Shaping a nanobody to a helical face of CutA

The site on CutA, a divalent-cation tolerance protein from Campylobacterota, posed a problem of mixed chemistry. Its largely helical surface interleaved leucines and alanines with amides, several glutamates and a lysine, so a binder had to cover nonpolar patches while accommodating the charges beside them. All structures and binding outcomes here were predicted by computer, and none was measured.

Target sequence: MKVSDYCTITTTTDNQENVELITQTLLQKELAACVQTSSIESSYRWRGKIITSKEIRLDIKTKVSLFDEVKEAIEALHTYDVPEILMIKIDAASHNYLHWIDDETVKPHYTETVTDALLQKL

Starting nanobody: EVQLVESGGGLVQAGGSLRLSCVASGISIENLTLAWYRQPPGNERDWVATIFLKYASHADSVKGRFTVSRDNAKNTLYLQMNSLEPEDTATYYCWDYDNKIWGQGTLVTVSS

Predicted complex (target, then binder):
């Protein structure tokens, strides 16, 4: 087991329904071991003005090998046209935590087939 | 063979309501992630709503007016459309995210 095989994926949304849909889809389909949420404020330039909005950040703990499937799921489930989807590889972590990520992110026979099809589309 | 068949489209006046149905055959919908998309004439398909188990999310343009739901006993996905506007005119498609299968579509025309 290499620590670099694990990652956190981040996305943000502005409504609780979307948080619940993404979270439950990723967990029930075993694409993530954990989804953590936090309330954030985002500031950015929009049409020549700096605006601030309240959002919810999702931190998704999973394997690097599942990034493309997680990305496709978020794109299909997200309310934004261009959602944030960033992968941050883990540089160091406790052994038992990484083992738990492995245990909670299995690759069933049908999921493997879908993953292969998705990778071919990228 | 897995198939999705939409129905319930038609002509309706602005402010009216319709309920679309998508009946699945060859597979149970219970654990599927299912969605509604729509394609306005001459345009790309736009996402409308998604449901997985009891969890649903709706596009901002339809929030508060449209509601996605499902009936596992009838193996059917629904889209309740209220307060319809001419901009809602489109062919509506159901989509099975898990199996990558589209329905045939049902046309909704909203007249002013």
């Amino acid at each position: 087991m290499k620590v670099s095989d694990y990652c956190t994926i981040t996305t943000t949304t502005d409504n609780q329904e979307n948080v619940e849909l993404i979270t439950q889809t990723l967990l029930q389909k075993e694409l993530a071991a954990c989804v953590q949420t936090s309330s954030i404020e985002s500031s950015y330039r929009w049409r020549g003005k700096i605006i601030t909005s309240k959002e919810i950040r999702l931190d998704i703990k999973t394997k690097v090998s599942l990034f493309d499937e997680v990305k496709e799921a978020i794109e299909a489930l997200h309310t934004y046209d261009v959602p944030e989807i960033l992968m941050i590889k883990i540089d160091a972590a406790s052994h038992n935590y990484l083992h738990w990520i492995d245990d909670e992110t299995v690759k069933p026979h049908y999921t493997e087939t879908v993953t292969d099809a998705l990778l071919q589309k990228l | 063979e897995v198939q999705l068949v939409e129905s319930g489209g038609g002509l309706v006046q602005a402010g009216g309501s319709l309920r679309l149905s998508c009946v699945a055959s060859g597979i149970s919908i219970e654990n599927l992630t299912l969605a509604w998309y729509r394609q306005p004439p001459g345009n790309e398909r736009d996402w409308v709503a998604t449901i997985f188990l009891k969890y649903a999310s709706h596009a901002d343009s339809v929030k508060g007016r449209f509601t996605v739901s499902r009936d596992n006993a009838k193996n059917t996905l629904y889209l309740q459309m209220n307060s319809l506007e001419p901009e809602d005119t489109a062919t509506y498609y159901c989509w099975d995210y898990d199996n990558k299968i589209w329905g045939q579509g049902t046309l909704v025309t909203v007249s002013s």

Numbering is sequential along each chain and follows no antibody scheme. Each candidate was made from the best design so far, the parent, and compared with it.

1. S57D changed a CDR2 serine that hydrogen-bonded to target N18 and lay against L21. Predicted affinity fell, and the starting design remained the parent. No reliable binding pose emerged, but a carboxylate may have been unwelcome so near the target's E17.

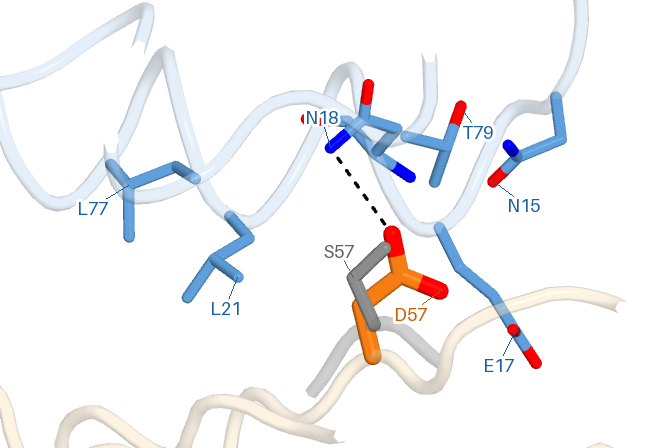
S57D near target N18 and L21, with the old side chain gray, the new one orange and target residues blue. Here and below, any dashes link polar atoms that lie close in one sampled model; the discussion ignores those that don't recur across predictions.

2. S57Q replaced the same serine, beside target N18 and L21, with a longer, neutral amide. The modelled interface improved, and this candidate became the parent. Q57 hydrogen-bonded to the backbone of N18 and rested against N18 and T79, probably because it offered extra reach without charge. Elsewhere, binder Y97 gained a hydrogen bond to the backbone of target E72, and binder D60 no longer sat near the like charge of target D14.

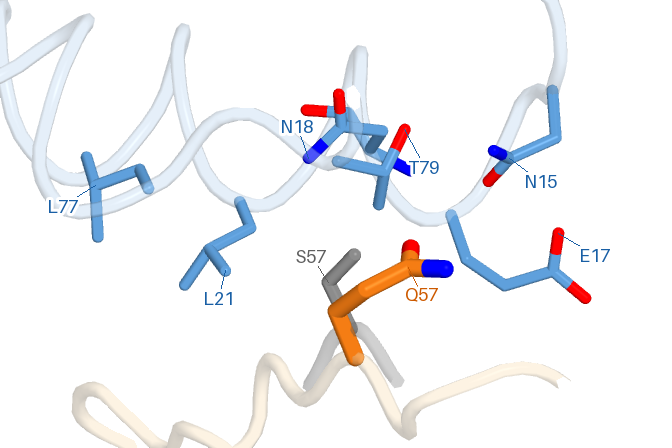
S57Q with target N15, E17, N18, L21, L77 and T79.

3. F52R+Y55H altered two CDR2 aromatics: F52 lay across target Q24, T25, Q28 and K29, while Y55 covered E20, L21 and Q24. The candidate was predicted to bind far more weakly and could not be placed with confidence. Arginine near K29 may have been repelled, and histidine offered less surface, but their effects could not be separated here.

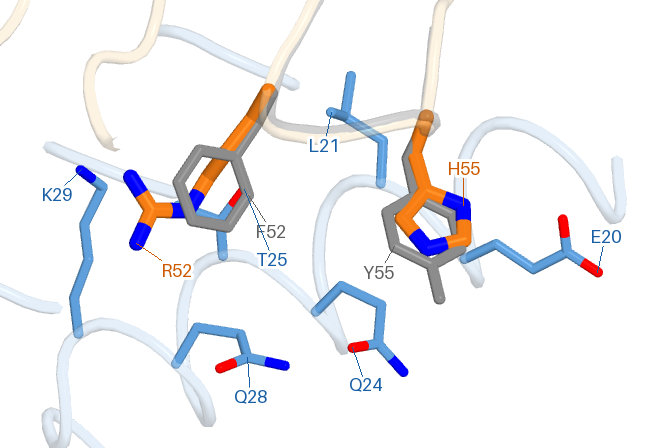
F52R+Y55H laid onto the parent's pose, with target E20, L21, Q24, T25, Q28 and K29.

4. Y97Q+K100S acted on CDR3. Y97 leaned on target E72 and A76 and hydrogen-bonded to the backbone of E72 and A73; K100 formed a salt bridge with E72. The modelled interface deteriorated sharply, leaving no dependable pose. Losing the ring, the charge pair or both probably loosened the hold on this helix.

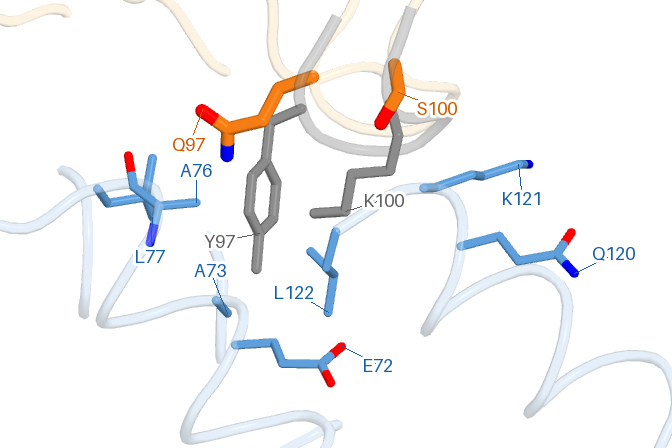
Y97Q+K100S with target E72, A73, A76 and L77 among the residues shown.

5. E30K reversed the charge of a CDR1 residue that had no consistent contact with the target. Predicted affinity was lower. The lysine found no steady partner either, so the contacts did not explain the loss.

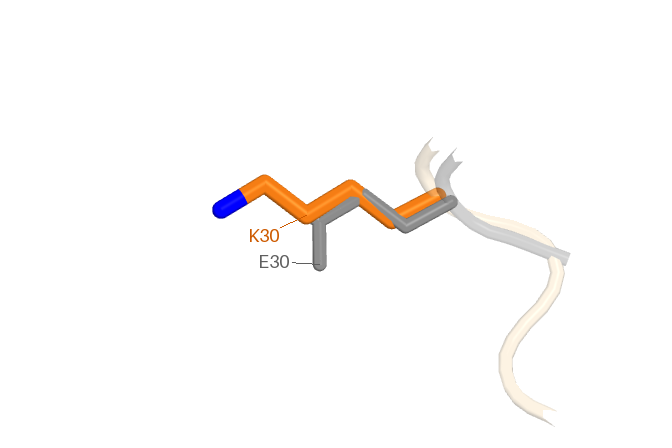
E30K, with no target residue close enough to be drawn.

6. Y55V put a small, branched side chain in place of the tyrosine covering target E20, L21 and Q24. Predicted affinity fell steeply, and the pose became uncertain. Valine was probably too short to span those residues, however well its nonpolar character might have suited L21.

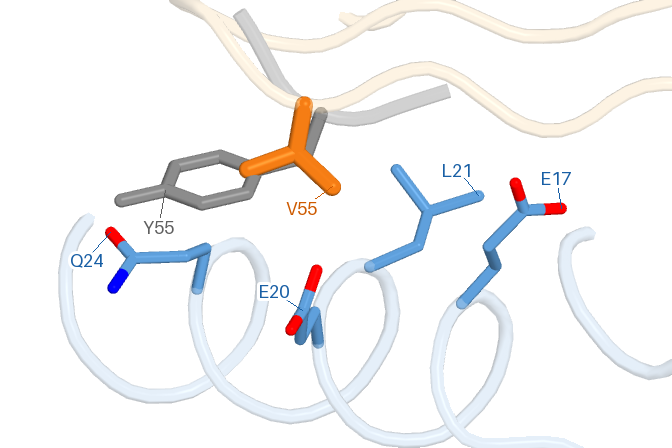
Y55V beside target E17, E20, L21 and Q24.

7. F52I exchanged the ring lying over target Q24, T25, Q28 and K29 for an aliphatic group. This candidate was predicted to bind much more weakly, with no trustworthy pose. Hydrophobicity alone appeared insufficient: a broad, flat ring can lie along the carbon stems of polar side chains in a way that branched isoleucine cannot easily match.

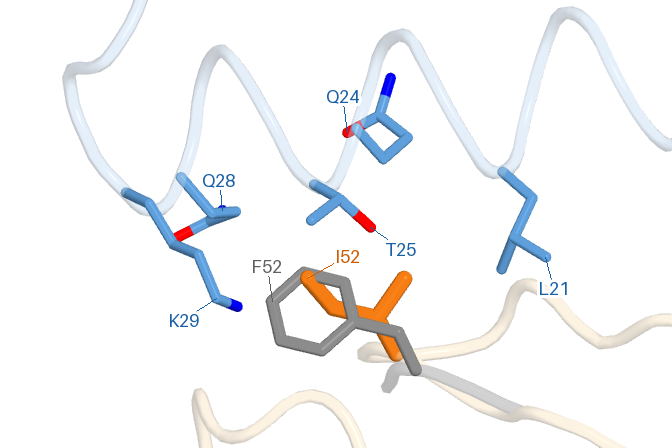
F52I with target L21, Q24, T25, Q28 and K29.

8. T33R enlarged a CDR1 threonine that, in this parent, only grazed target T25, K29 and L77. The modelled interface deteriorated greatly, and no convincing arrangement was found. Arginine may have crowded the space between the helices while bringing positive charge close to K29.

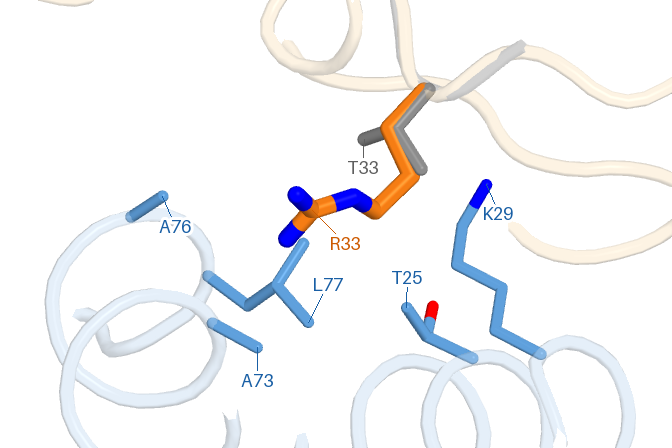
T33R laid onto the parent's pose, with target T25, K29, A73, A76 and L77.

9. L32Y+Y55N added a ring in CDR1, where L32 brushed target K29, and removed the one covering E20, L21 and Q24. Predicted affinity was far lower, and the binder had no well-defined placement. Shortening residue 55 was a plausible cause, given Y55V, though the new tyrosine could also have contributed.

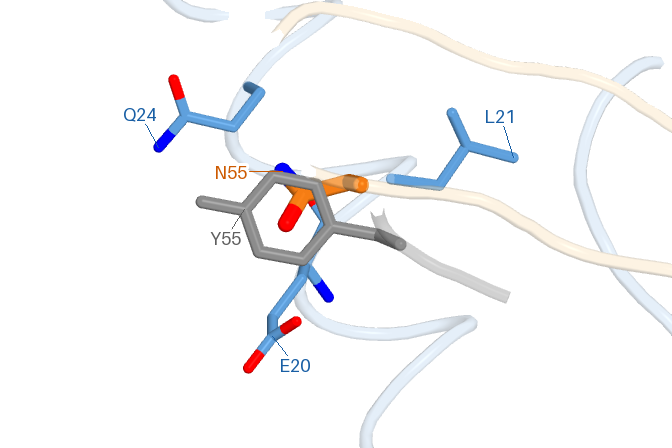
The Y55N change with target E20, L21 and Q24.

10. D98T replaced the CDR3 aspartate that formed a salt bridge with target K29. A large fall in predicted affinity followed, with no reliable pose. Threonine could still form hydrogen bonds but could not balance the lysine's charge, which suggested that the ion pair mattered.

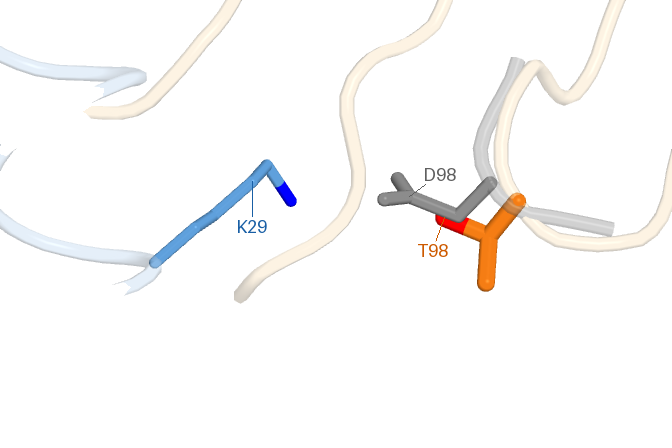
D98T laid onto the parent's pose, beside target K29.

11. T50Y introduced a large aromatic where a compact CDR2 threonine sat against target L21. The candidate was predicted to bind far more weakly, and its placement was unresolved. The likeliest reading was that too little room remained beside L21 for a ring.

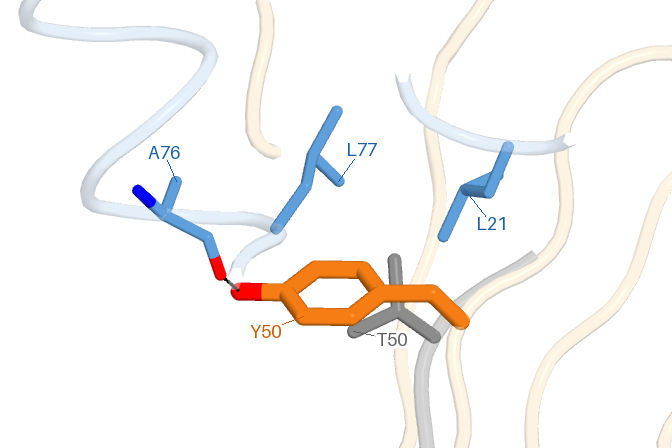
T50Y with target L21, A76 and L77.

12. F52Q+Y97I removed a ring from each of two patches: F52 over target Q24, T25, Q28 and K29, and Y97 on the helix carrying E72, A73 and A76. The modelled interface deteriorated severely and yielded no credible pose. Neither replacement offered a flat face, and isoleucine lacked the tyrosine's hydroxyl; either change might have been responsible.

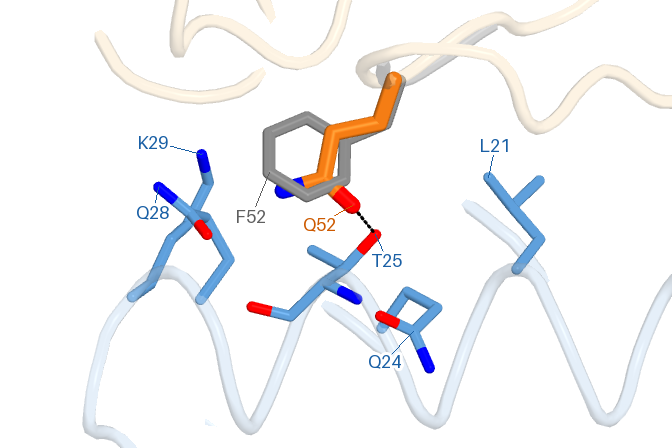
The F52Q change with target L21, Q24, T25, Q28 and K29.

13. F52D placed a short acid where phenylalanine met target Q24, T25, Q28 and K29. Predicted affinity fell a long way, and the pose could not be established. Any attraction to K29 apparently failed to repay the lost packing, consistent with the isoleucine result in pointing to the ring's size and shape.

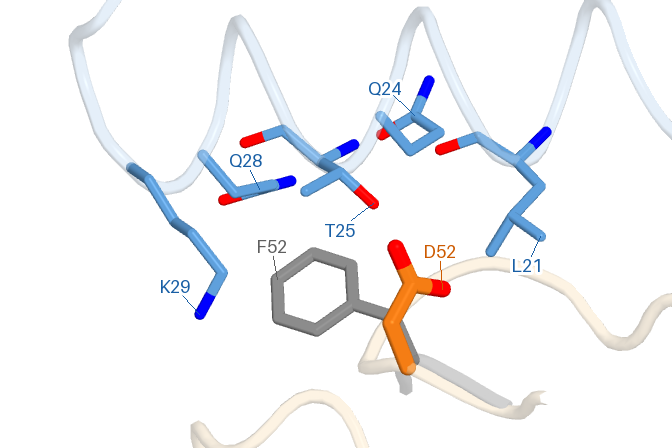
F52D laid onto the parent's pose, with target L21, Q24, T25, Q28 and K29.

14. L32D+T33V changed adjacent CDR1 residues with only glancing contacts, L32 to target K29 and T33 to T25, K29 and L77. Predicted affinity rose sharply, and the pair was carried forward with Q57 as the new parent. V33 packed against L77, while D32 still only skimmed K29. Binder Q57 added a hydrogen bond to target N18, and Y97 lost its bond to the E72 backbone. Swapping threonine's hydroxyl for a methyl plausibly suited the leucine, and aspartate may have complemented the lysine from a distance, but neither change was tested alone.

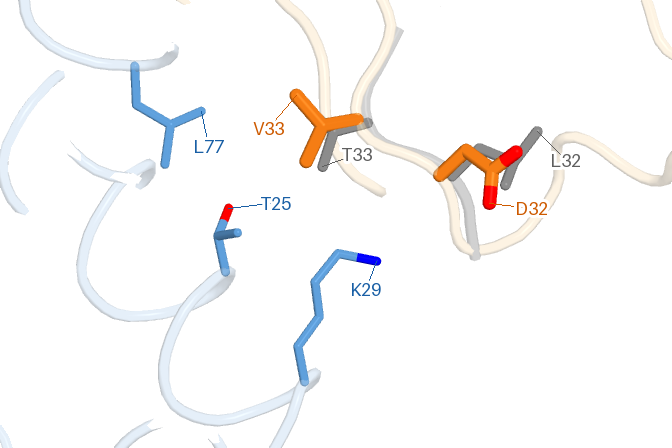
L32D+T33V with target T25, K29 and L77.

15. Y55Q+Y97V replaced two tyrosines, one covering target E20, L21 and Q24, the other packed against E72, A73 and A76 and hydrogen-bonded to the A73 backbone. Predicted affinity was much lower than the new parent's. Q55 kept L21 and Q24 but lost E20, and V97 made only slight contact with A76. A new hydrogen bond from binder Q57 to target N15 and a salt bridge from binder K63 to target E17 apparently could not offset the reduced coverage.

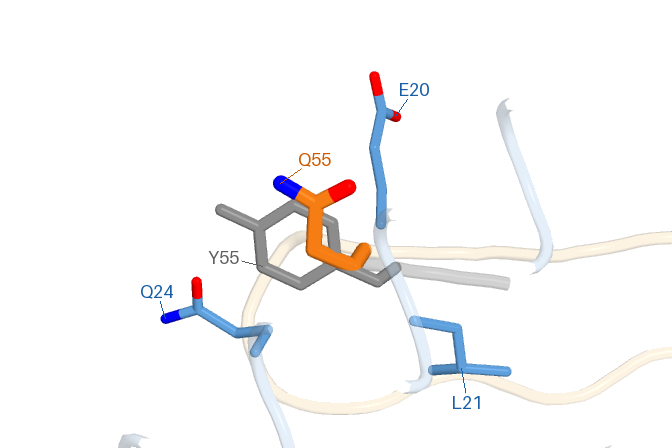
The Y55Q change beside target E20, L21 and Q24.

16. Y55H, this time alone, put a smaller ring over target E20, L21 and Q24. The modelled interface deteriorated, and the parent was retained. H55 held L21 and Q24 but no longer reached E20, while binder Q57 gained a hydrogen bond to target N15. Histidine seemed to preserve only part of the tyrosine's packing.

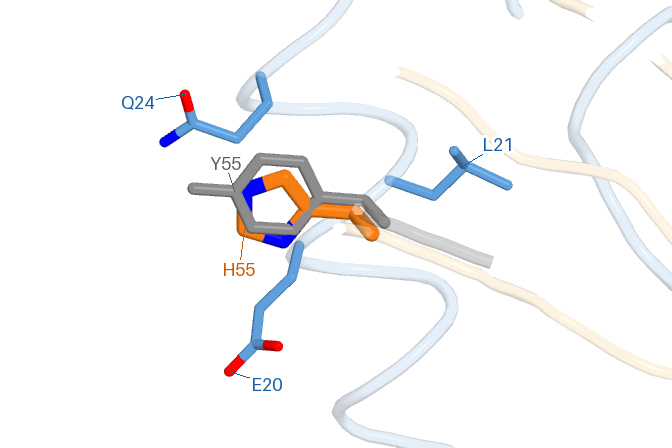
Y55H with target E20, L21 and Q24.

The best design was candidate 14, carrying L32D+T33V+S57Q. It was predicted to bind far more tightly than the starting nanobody, although confidence in its modelled interface was only moderate.

Final nanobody: EVQLVESGGGLVQAGGSLRLSCVASGISIENDVLAWYRQPPGNERDWVATIFLKYAQHADSVKGRFTVSRDNAKNTLYLQMNSLEPEDTATYYCWDYDNKIWGQGTLVTVSS

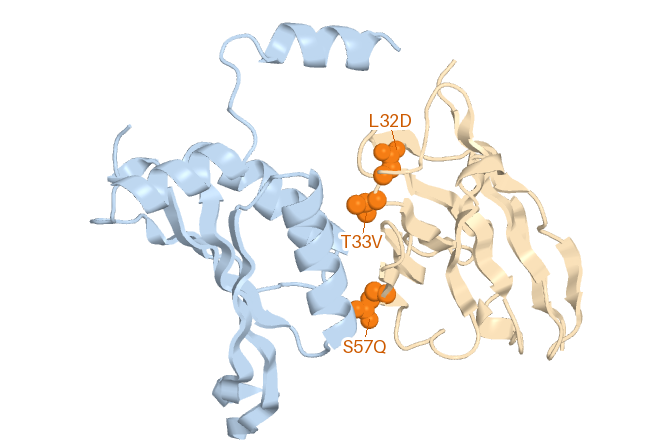
The final complex, with the target pale blue, the binder pale orange and side chains that differ from the start as orange spheres.

For this target, the predictions favored broad aromatic cover of the helices. Binder F52 spanned target Q24, T25, Q28 and K29, and Y55 spanned E20, L21 and Q24. Y97 supplied packing and a hydrogen bond to the A73 backbone on the other helix, though it was only ever replaced alongside another change. Binder L53 on target Q28 and framework W47 on target T79 added packing that went untested.

Around those rings, the predictions favored an acid at binder position 98 to pair with target K29, which also hydrogen-bonded to the backbone of binder N31, and a long, neutral amide at 57 for target N18. Compact residues suited 50, against target L21, and 33, where valine met target L77 and was favored in combination with D32. They argued against giving up the rings, adding bulk at 33 or 50, placing an acid at 57, neutralizing 98 and, for reasons the contacts left open, putting lysine at 30.